# Editing a helical minibinder against a thioredoxin family protein

The starting design is an 80-residue minibinder that lays its second and third helices against a thioredoxin family protein from a Bacteroidota bacterium. Every structure and outcome here reflects how a prediction model sees the interface, and none is a laboratory measurement.

Target sequence: MKFWQVFLPLSLSAQIAWQPLHLAFERARYQDRLLLIYFYTPWCSPCVLMDQHSWAHPVIATYATANFHCVRLNAEDRDSLPFNGSLFPYLPELHANQLAYLLLEGKMEYPALVVMDPSGTVLLKLHGLIPVRLLDEILRYFGGGFYRSMSWEAFRKTYPSQL

Starting design: DEDDFEDLFEILIAIYDNAKYFSEFSELEDLIERLASIARQLKEMEEDGDSEVEREILKEQFRITFEKLKEKLEEIFEKQ

On binder helix 3, Ile57, Leu58 and Ile64 cover a nonpolar surface that includes target Leu124, Leu126, Pro131, Leu134 and Trp152. Binder Gln41, Glu54 and Gln61 hydrogen-bond to the target backbone between Lys125 and Leu129. Salt bridges join binder Arg40, Glu44 and Glu60 to target Glu109, Lys107 and Arg156, respectively.

## Helix 3 and the surface around target Pro131 and Arg156

Candidate 1 combines R34K, E54Q and E60A, and is a poorer predicted binder than the start. Originally, binder Arg34 rests on target Leu129, Glu54 bonds to the backbone of target Lys125, and Glu60 pairs with target Arg156. The variant has no reliable placement. Losing the salt bridge is a plausible cause, but the edits cannot be separated.

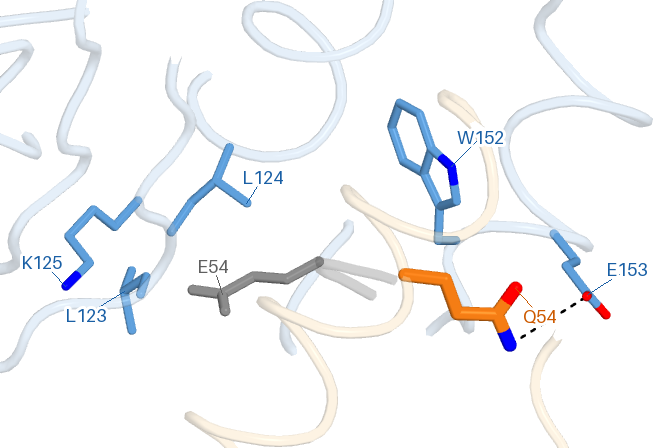
E54Q near target Leu124, Lys125 and Trp152, with the old side chain gray, the new one orange and target residues blue. Throughout, dashed lines are the polar contacts of just the one model drawn; some don't hold up in repeat predictions, and the text doesn't count them.

Candidate 2, K68F, is favored by the calculation and becomes the best design so far. Binder Lys68, on helix 3, has no lasting partner, whereas phenylalanine lies against target Pro131. Aromatic rings stack well on proline, so the gain probably comes from extending the nonpolar interface.

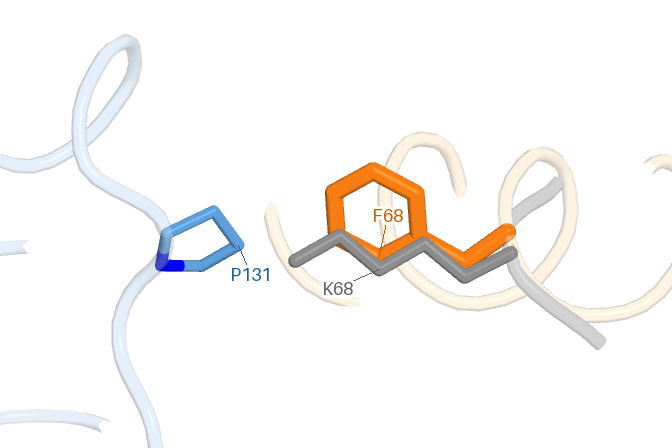
K68F beside target Pro131.

Candidate 3 makes E44N, E56A and Q61L, leaves the prediction about level, and is set aside. Binder Asn44 gives up the salt bridge to target Lys107, while Ala56 still meets target Trp152. Binder Leu61 trades backbone hydrogen bonds for contact with target Pro131. Gains and losses may be cancelling.

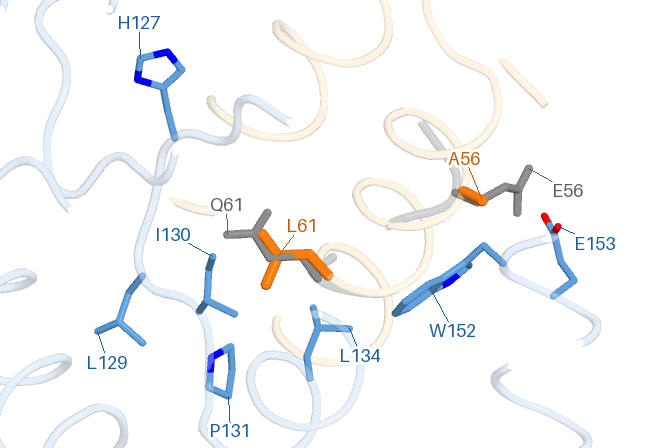
Q61L and E56A with target His127, Leu129, Pro131, Leu134 and Trp152.

With E60D alone, candidate 4 is neither favored nor disfavored, so Glu60 stays. The shorter acid keeps the salt bridge to target Arg156 and exchanges packing on target Leu134 for a hydrogen bond to target Trp152. Either acid appears to serve here.

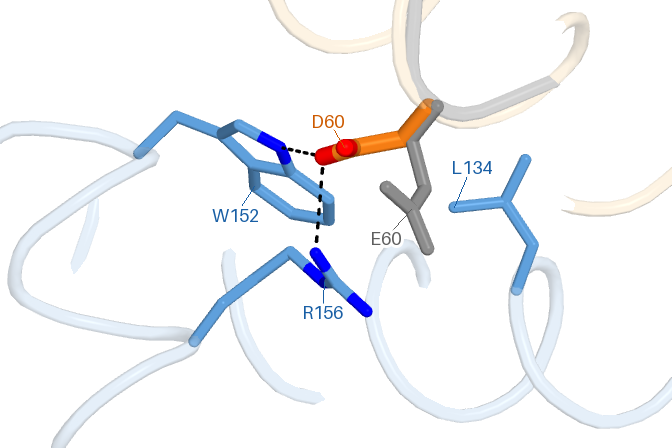
E60D among target Leu134, Trp152 and Arg156.

Candidate 5, E60M, is strongly disfavored by the calculation. Methionine could in principle cover target Leu134 as glutamate does, but it cannot pair with target Arg156, and the model no longer places the binder with confidence. Given the tolerated aspartate, this suggests that negative charge is what matters at binder position 60.

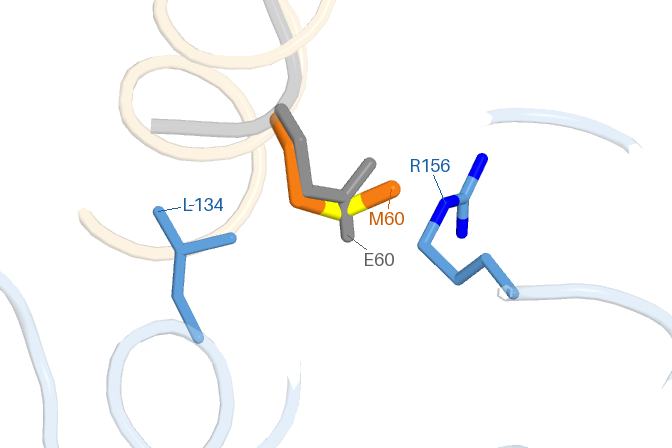
E60M laid onto the earlier design's pose, near target Leu134 and Arg156.

Candidate 6 brings together S26E, E60D, I64M and E74R. It is a better predicted binder, and all four edits carry forward. Binder Met64 retains isoleucine's contacts with target Pro131 and Leu134 and also reaches target Arg133. Binder Asp60 again engages target Trp152 and Arg156, and binder Ile57 picks up target Phe142. Binder positions 26 and 74 have no stable partner before or after. Methionine is a reasonable suspect, since E60D alone changes little, but its effect is not isolated.

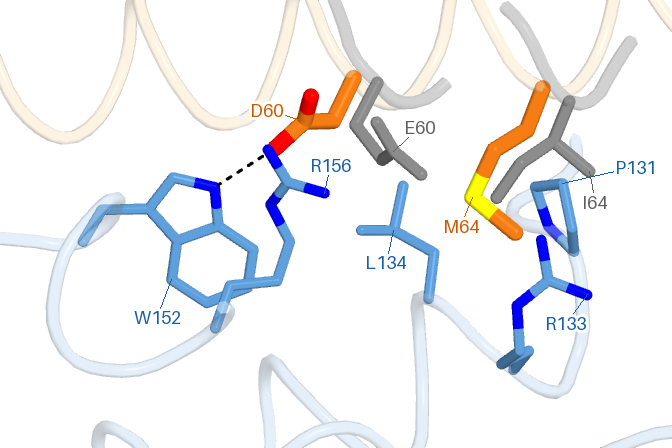
E60D and I64M with target Pro131, Arg133, Leu134, Trp152 and Arg156.

## Along the target strand from Leu124 to His127

Candidate 7, E54D, is a poorer predicted binder. Binder Glu54 lies against target Leu124 and Lys125 and hydrogen-bonds to the latter's backbone, while aspartate keeps only the Leu124 contact. It seems too short to make that bond, and a salt bridge gained between binder Arg40 and target Glu109 does not compensate.

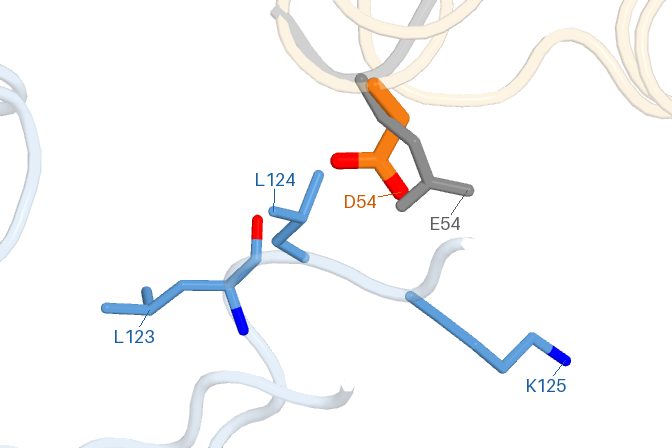
E54D alongside target Leu123, Leu124 and Lys125.

Candidate 8 takes Q61L by itself. The calculation favors it, making it the best design so far. Glutamine's hydrogen bonds to the backbone of target His127 and Leu129 disappear, and leucine sits against target Pro131 as well as Leu134. Nonpolar packing apparently suits this spot better. In candidate 3, the accompanying edits or the different background may have hidden that benefit.

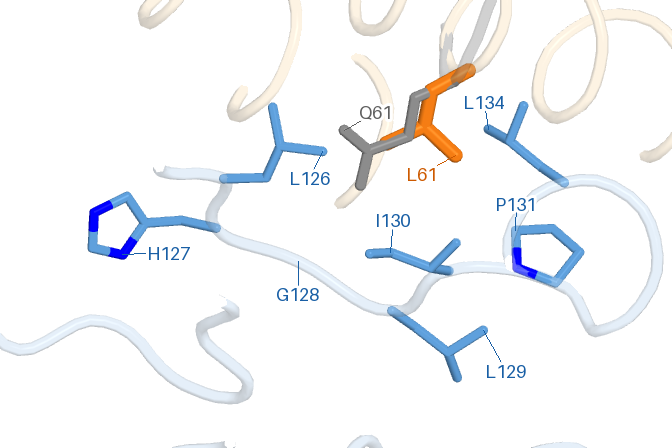
Q61L with target His127, Leu129, Pro131 and Leu134.

Q41E, candidate 9, is disfavored by the calculation. On helix 2, binder Gln41 touches target His127 and hydrogen-bonds to its backbone. Glutamate instead pairs with target Lys107, and binder Leu58 loses target Leu126. An amide can donate a hydrogen bond where a carboxylate cannot, which may explain why the new salt bridge is a poor exchange.

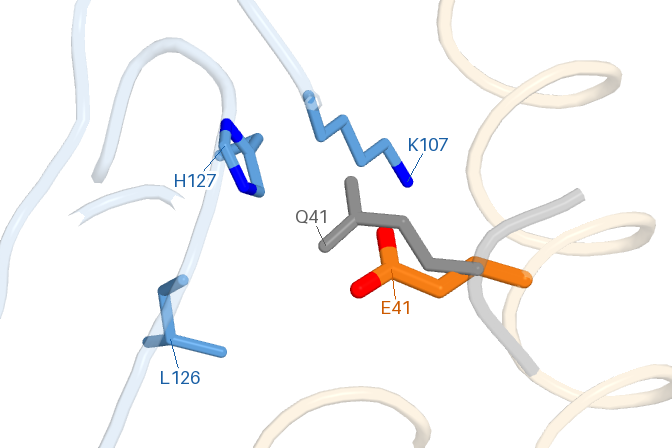
Q41E near target Lys107, Leu126 and His127.

Candidate 10, I13V, makes no appreciable difference to the prediction and is not kept. The position lies on binder helix 1, where neither side chain holds a contact with the target.

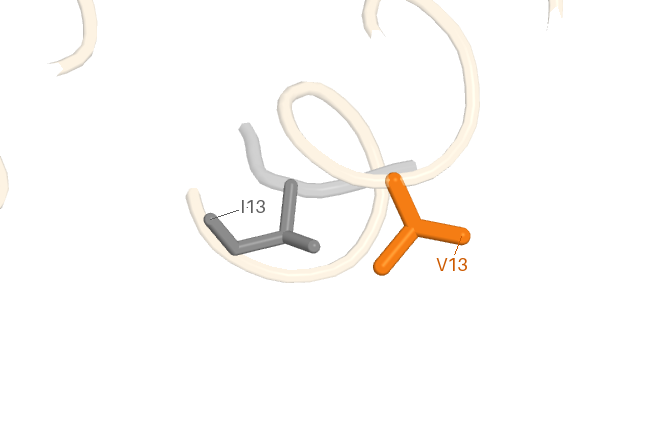
I13V, with no target residue close enough to draw.

Candidate 11 carries E56D, I57F and L61P, and is a far poorer predicted binder. In the best design so far, these binder positions together cover target Leu124, Pro131, Leu134, Ile138 and Trp152. After the edits, no dependable binding arrangement emerges. Proline probably disrupts helix 3 and phenylalanine may crowd its site, though neither is tested alone.

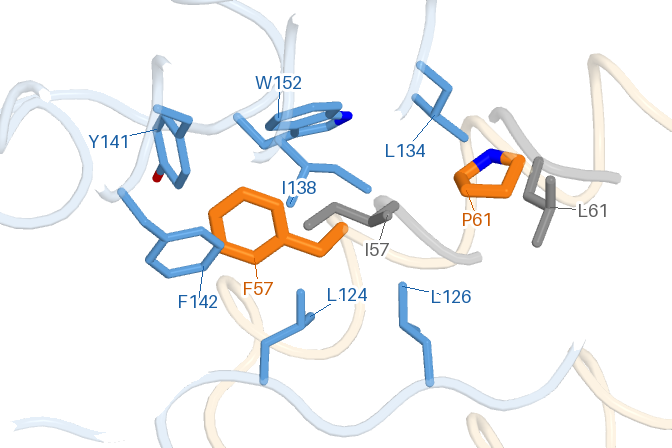
I57F and L61P laid onto the earlier design's pose, with target Leu124, Leu126, Leu134, Ile138 and Trp152.

## Helices 2 and 3 around the target loop at Leu129

Candidate 12 introduces D30A, R34N and M64A. The calculation favors the set, and it carries forward. Binder Ala30 meets target Pro46, where aspartate had no steady partner. Binder Arg34 only grazed target Leu129, but Asn34 settles against target Gly128 and Leu129 and bonds to the Leu129 backbone. Binder Ala64 still touches target Pro131 and Leu134.

Elsewhere, binder Glu27 and Leu31 gain target Leu49, and binder Leu61 gains target Ile130, while some packing on target Leu126, His127 and Trp152 is lost. Together, the smaller side chains may let the binder shift toward the target helix bearing Pro46 and Leu49.

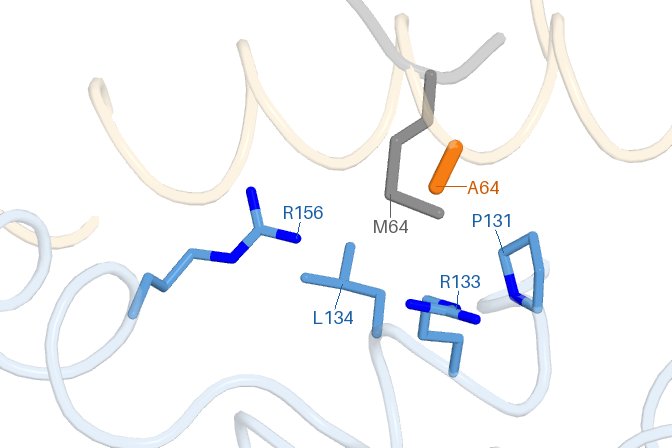
M64A with target Pro131, Arg133, Leu134 and Arg156.

Candidate 13, with I38R, Q41R and E44R, is heavily disfavored by the calculation. Beforehand, binder Gln41 touches target Lys107 and bonds to the backbone of target His127, while binder Ile38 and Glu44 have no persistent contacts. Afterward, the binder's placement is uncertain. Clustered arginines could repel target Lys107 and one another, or simply be too bulky.

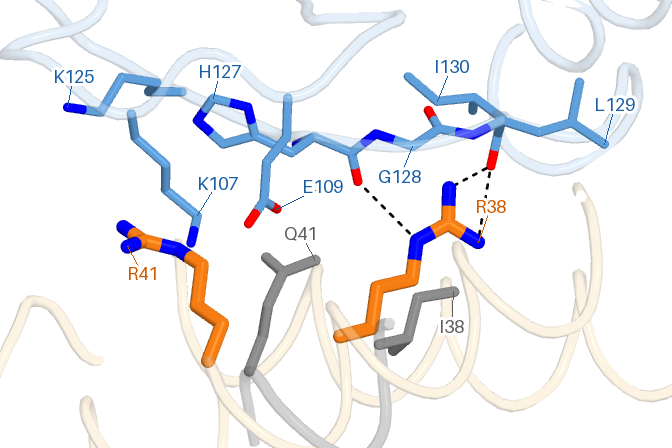
I38R and Q41R near target Lys107, Glu109, His127 and Leu129.

A64L makes candidate 14 a much poorer predicted binder. Leucine keeps alanine's contact with target Leu134 but loses target Pro131. Binder Leu31 and Phe68 both leave target Leu49, and Phe68 also leaves target His53, while earlier contacts with the target strand and Trp152 return. Isoleucine and methionine fit here in previous designs, so the need for a small residue seems specific to the newer arrangement, which extra bulk may pry open.

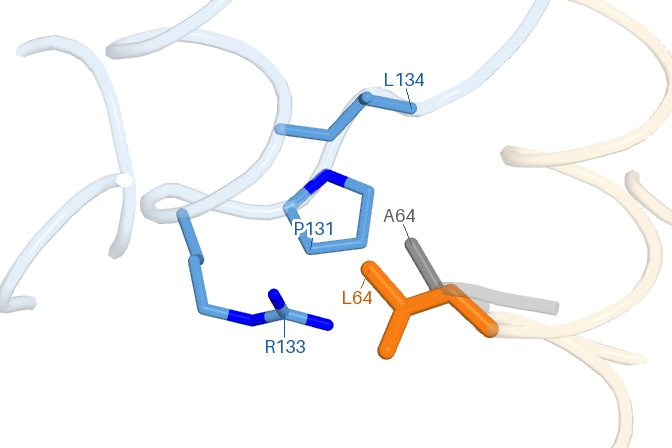
A64L beside target Pro131, Arg133 and Leu134.

## The rim of the interface and its nonpolar center

For candidate 15, Y21H, the prediction is essentially unchanged, and the best design so far stands. Neither tyrosine nor histidine engages the target from this position on binder helix 1.

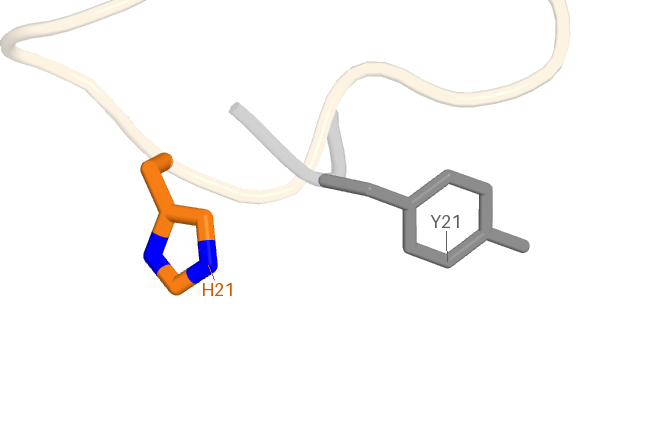
Y21H with the old binder laid onto the new pose and no target residue close enough to draw.

Candidate 16 joins Y21H with E54L and R63F. It is a better predicted binder and becomes the best design so far. By now binder Glu54 only brushes target Leu124 and Lys125, so unlike in candidate 7 there is no hydrogen bond to lose. Leucine is similarly peripheral, and binder positions 21 and 63 hold no contacts either way. Nearby, binder Glu56, Leu58 and Asp60 gain packing on target Trp152, Leu126 and Leu134, respectively. Helix 3 may be seated more snugly, but the edited residues' own contacts do not explain the result.

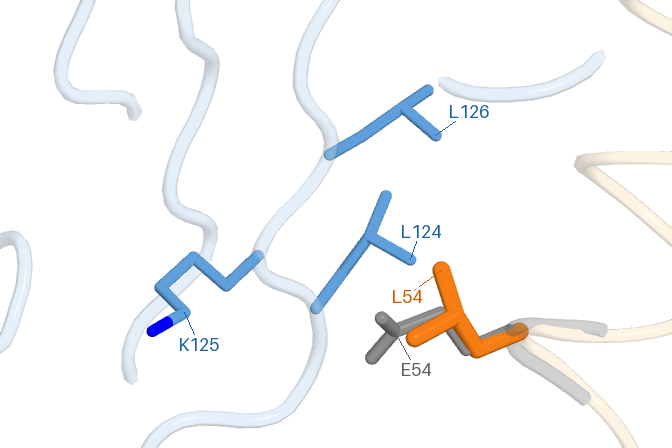
E54L alongside target Leu124, Lys125 and Leu126.

Candidate 17 makes I15L, V53T and R55F, and the calculation disfavors it. Binder positions 15 and 55 stay out of steady contact, and position 53 skims target Tyr141 as either residue. Binder Leu31, Glu56 and Ile57 lose target Leu129, Trp152 and Leu124, respectively, while binder Ser37 gains a hydrogen bond to target Glu109. The cost looks indirect and cannot be assigned to one edit.

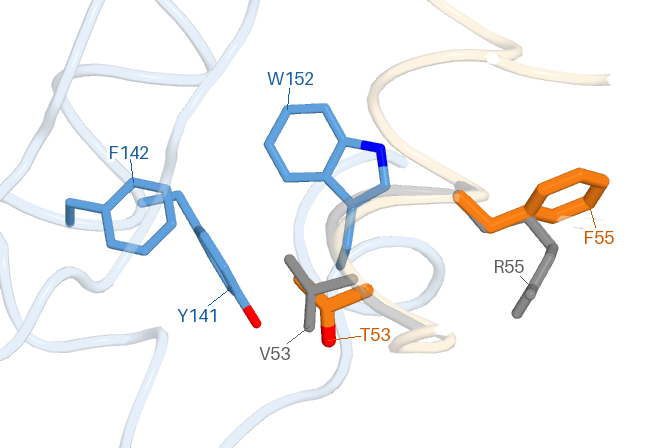
V53T and R55F with target Tyr141, Phe142 and Trp152.

Candidate 18, combining L31W, L54D and L61F, is a far poorer predicted binder. Binder Phe61 touches more of the target loop from Gly128 to Pro131 than leucine does. However, binder Trp31 swaps target Leu49 for Pro131, and binder Asp54 hardly reaches target Leu123. Binder Ala30, Leu58 and Asp60 lose their packing on target Pro46, Leu126 and Leu134, respectively. The larger rings may wedge the surfaces apart, gaining local contact at the expense of overall fit.

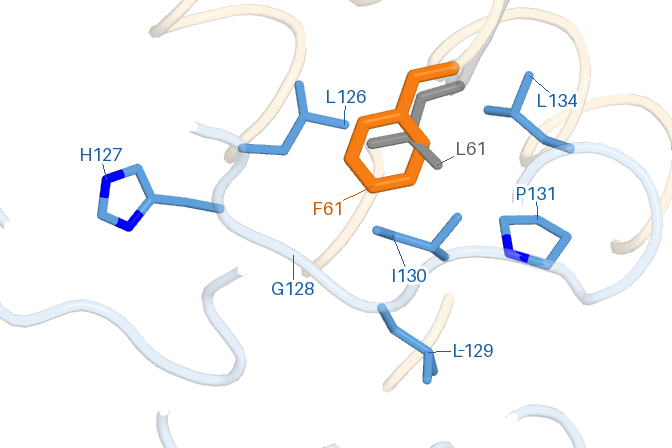
L61F with target Leu126, Leu129, Ile130, Pro131 and Leu134.

## The whole interface

The best design overall is candidate 16, a far better predicted binder than the start, with a confidently modelled interface. Relative to the start, it carries Y21H, S26E, D30A, R34N, E54L, E60D, Q61L, R63F, I64A, K68F and E74R.

Final design: DEDDFEDLFEILIAIYDNAKHFSEFEELEALIENLASIARQLKEMEEDGDSEVLREILKDLFFATFEFLKEKLREIFEKQ

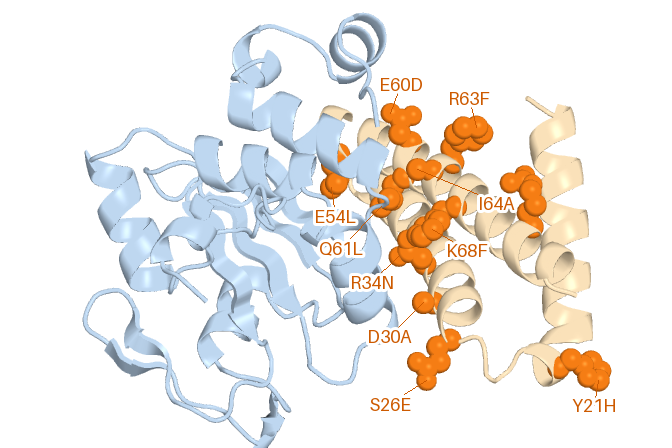
The final complex, with the target pale blue, the binder pale orange and side chains that differ from the start as orange spheres.

Against this target, the predictions favor a closely fitted nonpolar face on binder helix 3. Binder Ile57, Leu58 and Leu61 cover the patch around target Leu126 and Leu134, a small Ala64 sits against target Pro131, and an aromatic Phe68 spans target Leu49, His53, Leu129 and Pro131. Single edits support the choices at positions 61, 64 and 68.

Around that face, they favor an acid at binder position 60 for target Arg156 and a glutamine at 41 for the backbone of target His127. Binder Ala30, Leu31 and Asn34 extend the interface to target Pro46, Leu49 and Leu129, although the evidence for them comes only from combined edits.

The predictions argue against removing the charge at binder position 60, placing an acid at 41, shortening 54 to aspartate, or enlarging 64 once the binder reaches target Leu49. Judging from combinations, they also disfavor proline within helix 3, clustered arginines near target Lys107, and large aromatic rings at binder positions 31, 57 and 61.